# Reshaping a nanobody against the protease Prp

The starting design is a 112-residue nanobody that rests all three of its binding loops (CDRs) on Prp, a ribosomal processing cysteine protease from Clostridia.

Target: MVRVEIFEDDAGRIAAFQVEGHAGFGESGEDLVCAAVSVLTQTAVLGLEHHLDASPEVEVDKGRLRCTLPVLTVKNAERAEVILRTMYLGLMAIAENYDQYIQVKMRRWTGC

Starting nanobody: EVQLVESGGGLVQAGGSLRLSCVASGINVEYHIMAWYRQPPGNERDWVATIGLLKTKYADSVKGRFTVSRDNAKNTLYLQMNSLEPEDTATYYCWDQNEEIWGQGTLVTVSS

A model of the two together, with the target as the first chain:
Amino acid sequence: MVRVEIFEDDAGRIAAFQVEGHAGFGESGEDLVCAAVSVLTQTAVLGLEHHLDASPEVEVDKGRLRCTLPVLTVKNAERAEVILRTMYLGLMAIAENYDQYIQVKMRRWTGC
Amino acid sequence: EVQLVESGGGLVQAGGSLRLSCVASGINVEYHIMAWYRQPPGNERDWVATIGLLKTKYADSVKGRFTVSRDNAKNTLYLQMNSLEPEDTATYYCWDQNEEIWGQGTLVTVSS
């Protein structure tokens, strides 16, 4: 099962996300859900790196991806929210159709 | 904190209509997969309807009579119940799949 955690700040904006069961962890090996999640999350990271003045902090361990936004200007924070919210919508669309293979949970972002 | 508060329940004659509301706080209903369940007296909770990002699903027993919707501006989920039958008598619960939480329920009684 792919587990996605979305960390929202007090304004309801996505500040970080974490994915477990990413690439090489699927119940059926190279299953479609793992590939779809990998494309969505990696595309979001690319979007953040390309469209923001500051790069996100990305941590990759075996079967785990964590992405944390840096402190951003107001304009860059809006761009980051559009990119991450679009990723979230895609993940939720997968979860709606494949609820046995993916879980998306919301968390409060506490900062650091 | 995340809270779901149902309202709009009451006594109604068979063939009548009611609209239930579920007001959410601590989440954004626009981005969540949410559902209505009902618990008839002395029975287990039964699934009624689910509203996702892409599609809405209904239990066979309520198709064509019940409609689930949401109002993002009010952060509220609705259940419109038409052509009510005595068998629809139950406590109705709102449920959020992303948070895995329930509301406290609202009682609907349908008299013949």
């Amino acid at each position: 099962m792919v587990r996605v955690e979305i960390f929202e700040d007090d304004a309801g904006r996505i500040a970080a996300f974490q994915v477990e069961g990413h690439a090489g962890f699927g119940e059926s090996g190279e299953d479609l859900v793992c590939a779809a999640v990998s494309v969505l999350t990696q595309t979001a990271v690319l979007g953040l790196e390309h469209h923001l003045d500051a790069s996100p902090e990305v941590e990759v361990d075996k079967g785990r991806l964590r992405c944390t936004l840096p402190v951003l200007t107001v304009k860059n924070a809006e761009r980051a929210e559009v990119i991450l919210r679009t990723m979230y919508l895609g993940l939720m669309a997968i979860a709606e159709n494949y609820d046995q293979y993916i879980q998306v949970k919301m968390r409060r972002w506490t900062g650091c | 904190e995340v809270q779901l508060v149902e309202s709009g329940g009451g006594l109604v004659q068979a063939g009548g209509s009611l609209r239930l509301s579920c007001v959410a706080s601590g989440i954004n209903v626009e981005y969540h997969i949410m559902a209505w369940y009902r618990q008839p007296p002395g029975n287990e909770r039964d699934w009624v309807a689910t509203i996702g990002l892409l599609k809405t699903k209904y239990a066979d027993s309520v198709k064509g009579r019940f409609t689930v919707s949401r109002d993002n501006a009010k952060n509220t989920l609705y259940l419109q119940m038409n052509s009510l039958e005595p068998e629809d008598t139950a406590t109705y619960y709102c449920w959020d799949q992303n948070e895995e939480i329930w509301g406290q329920g609202t009682l609907v009684t349908v008299s013949s």

Residues are numbered sequentially along each chain, not by an antibody scheme. In CDR1, Tyr31 lies against the target's helical residues Arg85, Tyr88 and Leu89. In CDR2, Leu53, Leu54 and Lys55 hydrogen-bond through their backbone to target Glu96, farther along the helix. CDR3 reaches a neighbouring strand, where binder Glu100 pairs with target Lys105. All structures and binding outcomes here are computed, not measured.

## Round 1: G52F

The predicted effect of G52F on binding, judged against the starting design, is a reduction. Binder Gly52 only grazes target Glu96, and with phenylalanine there the nanobody cannot be placed reliably. The ring may crowd CDR2 against the helix. Glycine stays.

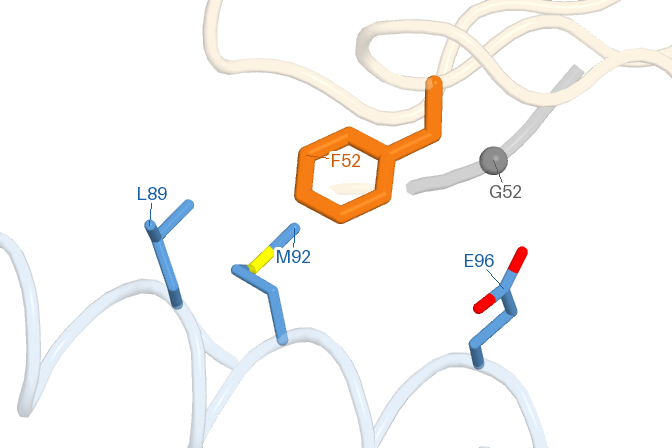
G52F, with the old residue in gray, the new in orange, and target Leu89, Met92 and Glu96 in blue. Throughout, dashed lines are the polar contacts of just the one model drawn; the description keeps to bonds found in a majority of the models.

## Round 2: N98D

The binder is altered by N98D, and its modelled grip loosens greatly. Binder Asn98 contacts target Met92 and hydrogen-bonds to the backbone of target Val104; the aspartate variant finds no dependable pose. A carboxylate cannot donate hydrogen bonds and is probably costly to bury beside methionine. The swap is dropped.

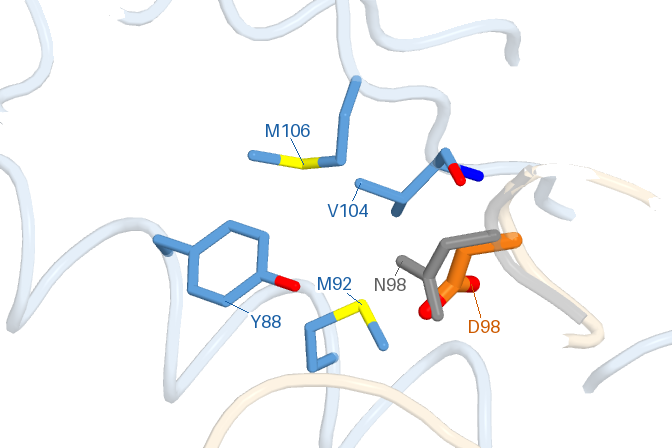
N98D laid onto the earlier pose, beside target Met92, Val104 and Met106.

## Round 3: N98Q

Our model suggests that N98Q enhances recognition of the target. Binder Gln98 keeps the contact with target Met92, reaches target Met106 and hydrogen-bonds to it backbone to backbone. The longer neutral amide appears to seat CDR3 better along the strand, although binder Glu100 loses a hydrogen bond to target Gln103. This variant becomes the current lead.

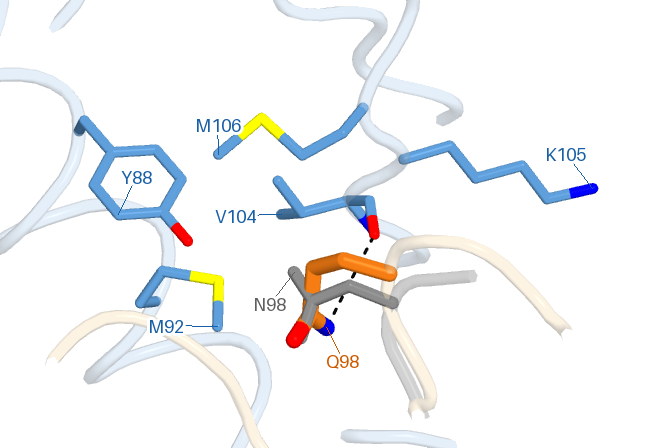
N98Q among target Met92, Val104, Lys105 and Met106.

## Round 4: L53I/Q97E/Q98N/E100D

Given L53I/Q97E/Q98N/E100D, the model expects greatly diminished binding. Binder Asn98 bonds to target Tyr88 instead of engaging Met92 and Met106, and binder Asp100 loses the salt bridge to target Lys105. Binder Ile53 gains helix contacts, while position 97 remains unengaged. Shortening the CDR3 side chains is a plausible cause, though not isolated. The lead stands.

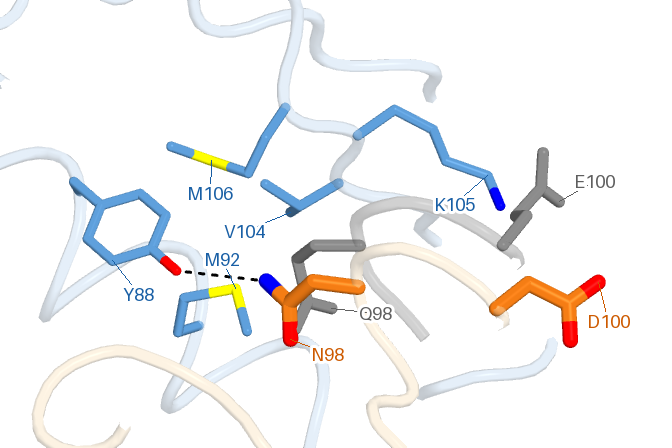
Q98N/E100D near target Tyr88, Met92, Lys105 and Met106.

## Round 5: E99F

The E99F variant is predicted to bind better. Binder residue 99 trades a salt bridge with target Arg108 for packing against target Met106 and Arg107, and the backbone of binder Gln97 gains a hydrogen bond to target Lys105. Covering the strand's nonpolar atoms seems worth more than the ion pair. Phe99 is carried forward.

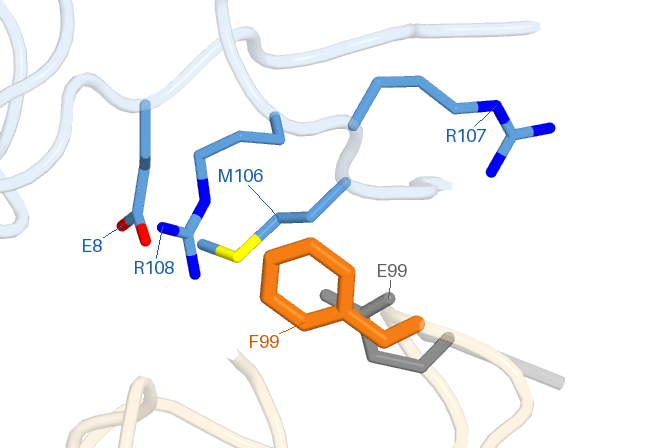
E99F beside target Met106, Arg107 and Arg108.

## Round 6: Y31H/G52D/Q98R/F99L

Computed binding by Y31H/G52D/Q98R/F99L trails far behind the current lead. No trustworthy pose emerges, so new contacts cannot be read. The swaps disturb the binder's packing residues Tyr31, Gln98 and Phe99 and put an acid near target Glu96; any could contribute. None is kept.

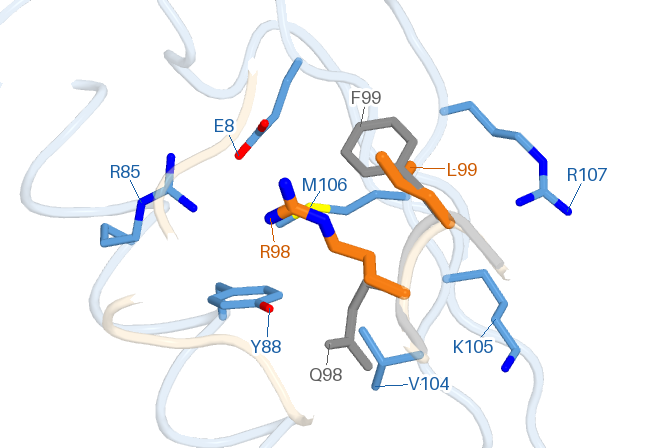
Q98R/F99L laid onto the earlier pose, near target Tyr88, Met106 and Arg107.

## Round 7: K57R

The predicted effect of K57R is about neutral. Neither lysine nor arginine makes a lasting target contact from this CDR2 position, and the charge is conserved, which probably explains the indifference. The lead is unchanged.

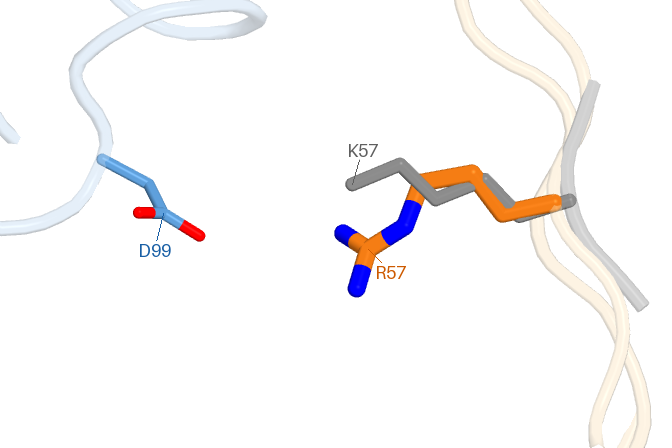
K57R shown with target Asp99.

## Round 8: L53K/L54F/K55L/E100R

With L53K/L54F/K55L/E100R, the binder's modelled grip is much looser. Binder Arg100 faces target Lys105 with a like charge where there was a salt bridge. Binder Lys53 gives up packing on target Met92, and binder Leu55 loses the hydrogen bond to target Asn97; binder Phe54 retains leucine's contacts. Repulsion and lost contacts likely outweigh gains elsewhere, and the set is discarded.

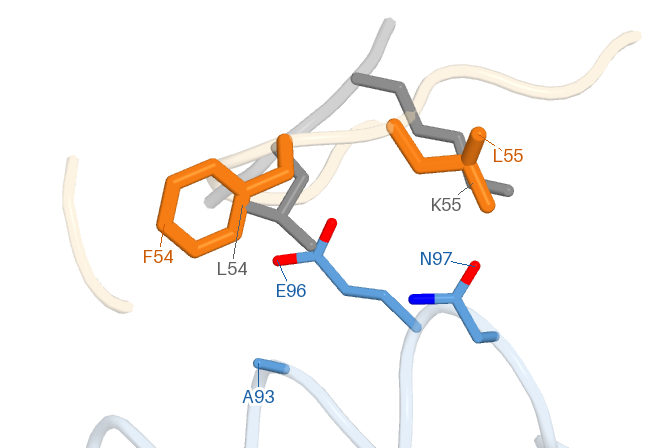
L54F/K55L beside target Ala93, Glu96 and Asn97.

## Round 9: G26R/H32P/L54I

Our model suggests that G26R/H32P/L54I severely hinders recognition. In the lead, binder His32 touches target Met106 and binder Leu54 covers target Ala93 and Glu96, but the variant's placement is uncertain. Removing a flexible glycine and adding a rigid proline may distort CDR1, although no contacts establish this. The lead holds.

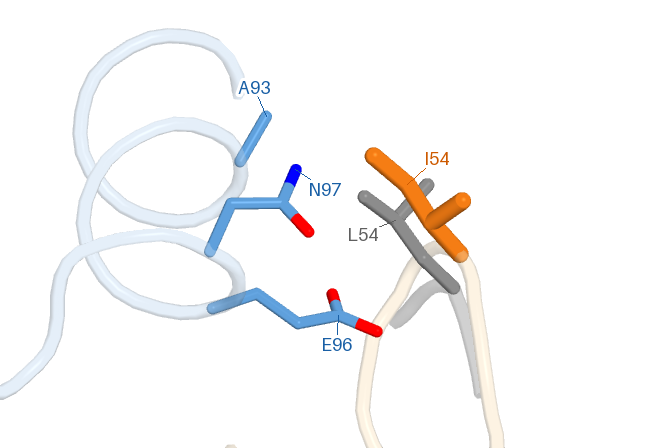
L54I near target Ala93, Glu96 and Asn97.

## Round 10: N28R/K55R/K57R

Given N28R/K55R/K57R, the model expects improved binding. Where binder Asn28 had no steady partner, Arg28 forms a salt bridge with target Glu81 and hydrogen-bonds to the backbone of target Gly12, despite the nearby positive charge of target Arg85. Binder Arg55 preserves lysine's hydrogen bonds, and Arg57 stays free. The new CDR1 anchor is the likeliest explanation, but it is not tested alone. All three swaps are adopted.

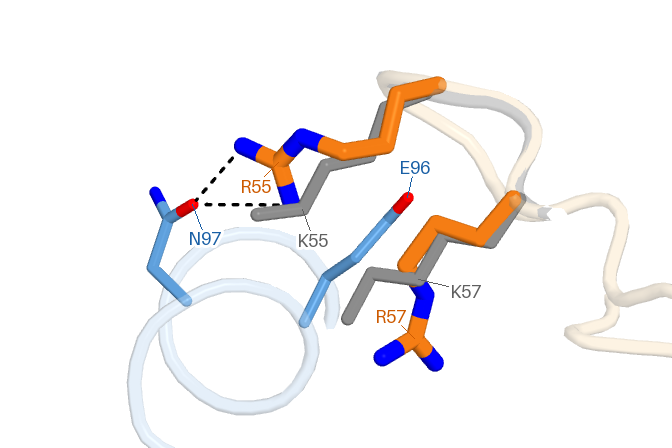
K55R/K57R with target Glu96 and Asn97.

## Round 11: I33K/M34L/L53I/Q97D

The I33K/M34L/L53I/Q97D variant is predicted to bind better. Binder Asp97 adds a salt bridge to its backbone bond with target Lys105, and binder Ile53 touches target Leu89 as well as Met92. Binder Lys33 surrenders most of isoleucine's packing, while Leu34 stays off the interface. Charge pairing and helix coverage may together outweigh that loss. The whole set enters the lead, including L53I, which left with its companions in round 4.

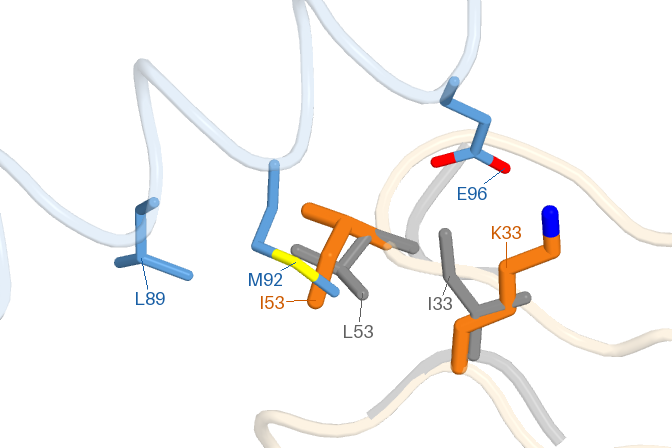
L53I/I33K beside target Leu89, Met92 and Glu96.

## Round 12: G26W/R28L/L54Y

Modelled binding by G26W/R28L/L54Y falls short of the current lead. Binder Trp26 lies against target Asp10 and Arg108 but lacks glycine's backbone bond to the latter, and binder Tyr54 adds a hydrogen bond to the backbone of target Leu89. Binder Leu28 merely brushes target Gly12. The additions apparently cannot replace arginine's polar anchor, so none is retained.

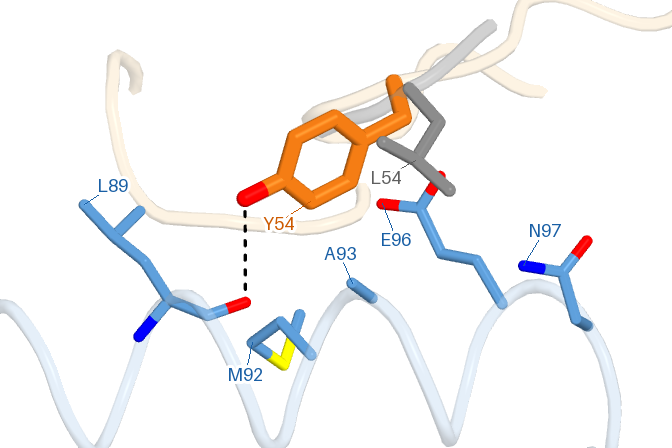
L54Y among target Leu89, Ala93 and Glu96.

## Round 13: R28G/G52Y/I53P/F99I

The predicted effect of R28G/G52Y/I53P/F99I is a large reduction. Binder Gly28 abandons the anchor, and binder Ile99 misses target Arg107. Although binder Tyr52 leans on target Glu96, binder Pro53 has no backbone NH to offer that acid, and binder Arg55 loses its bond there too. The damage is probably spread across all three loops. The lead remains.

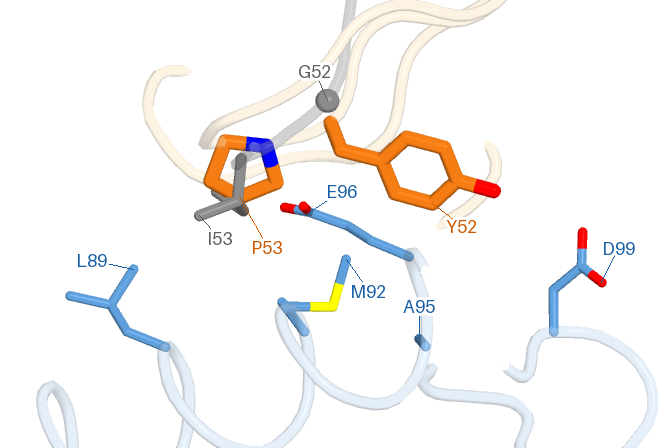
I53P/G52Y near target Leu89, Met92 and Glu96.

## Round 14: R55N/D97S/F99L

The binder is altered by R55N/D97S/F99L, and its computed grip slackens sharply. Binder Ser97 cannot form the salt bridge with target Lys105, binder Leu99 keeps target Met106 but loses Arg107, and binder Asn55 bonds to target Glu96 in place of Asn97. A weaker hold on the strand may account for much of the decline. These swaps are set aside.

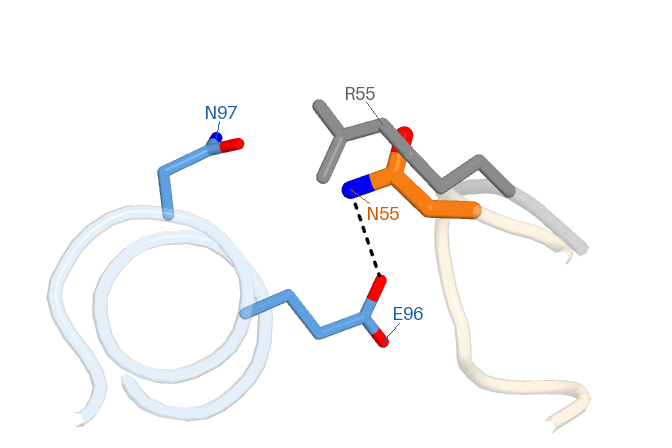
R55N beside target Glu96 and Asn97.

## Round 15: G26A

Our model suggests that G26A leaves recognition about the same. Binder residue 26 hydrogen-bonds to target Arg108 through its backbone, which alanine preserves, and the added methyl seems to contribute nothing. The lead keeps glycine.

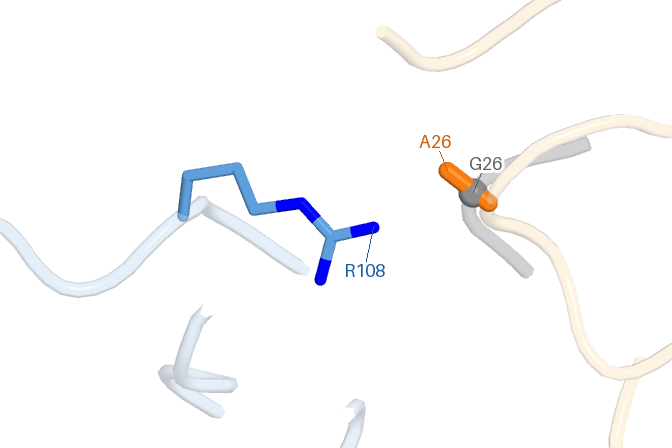
G26A next to target Arg108.

## Round 16: Y31F/L54F/F99W

Given Y31F/L54F/F99W, the model expects diminished binding. Both new phenylalanines keep their predecessors' contacts, and binder Trp99 spreads onto target Glu8 and Arg108. Meanwhile CDR1 loses its hydrogen bonds to target Arg108 and Gly12 and its contact with target Met106. The larger ring may displace that loop, though the combined swaps leave this uncertain. The variant is not adopted.

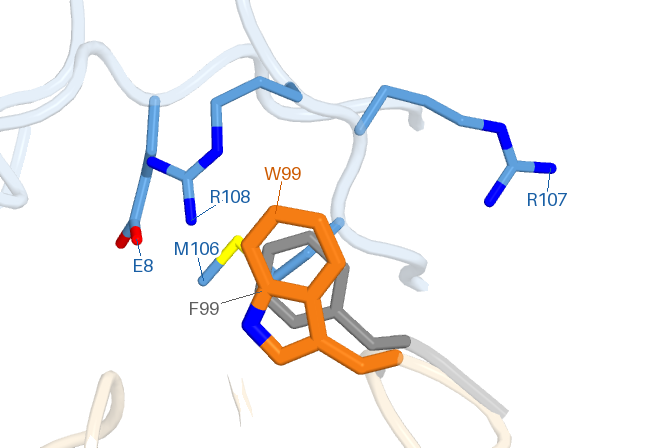
F99W among target Glu8, Met106, Arg107 and Arg108.

## What Prp wants from a binder

The best design is the lead from round 11, N28R/I33K/M34L/L53I/K55R/K57R/Q97D/N98Q/E99F. It is predicted to bind far better than the start, with a confidently modelled interface.

Final nanobody: EVQLVESGGGLVQAGGSLRLSCVASGIRVEYHKLAWYRQPPGNERDWVATIGILRTRYADSVKGRFTVSRDNAKNTLYLQMNSLEPEDTATYYCWDDQFEIWGQGTLVTVSS

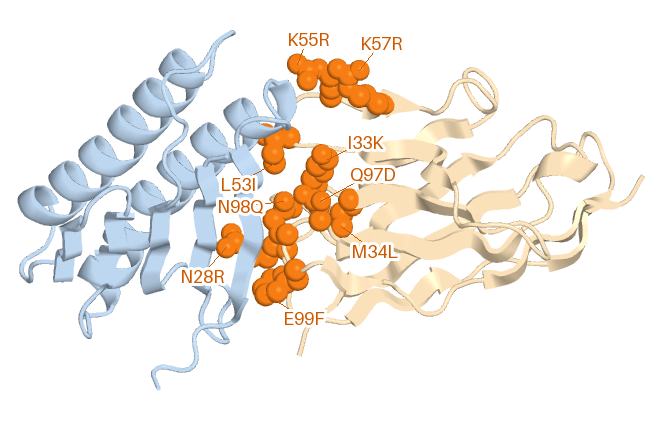
The final complex, with the target pale blue, the binder pale orange and side chains that differ from the start as orange spheres.

The predictions favor a binder that holds both strand and helix. The clearest evidence, from single swaps, supports glutamine at binder position 98, spanning target Met92 and Met106, and phenylalanine at 99, covering target Met106 and Arg107. Combined swaps suggest aspartate at binder 97 and glutamate at 100 around target Lys105, and arginine at binder 28 reaching target Glu81 and Gly12.

Along the helix, the models favor an aromatic residue at binder 31, aliphatic side chains at 53 and 54, a long hydrogen-bond donor at 55, and a CDR2 backbone free to bond with target Glu96. They disfavor bulk at binder 52 and charge at 98. Less certainly, they also argue against proline in the contact loops, a positive charge at binder 100, and replacing Phe99 with a smaller aliphatic residue or tryptophan.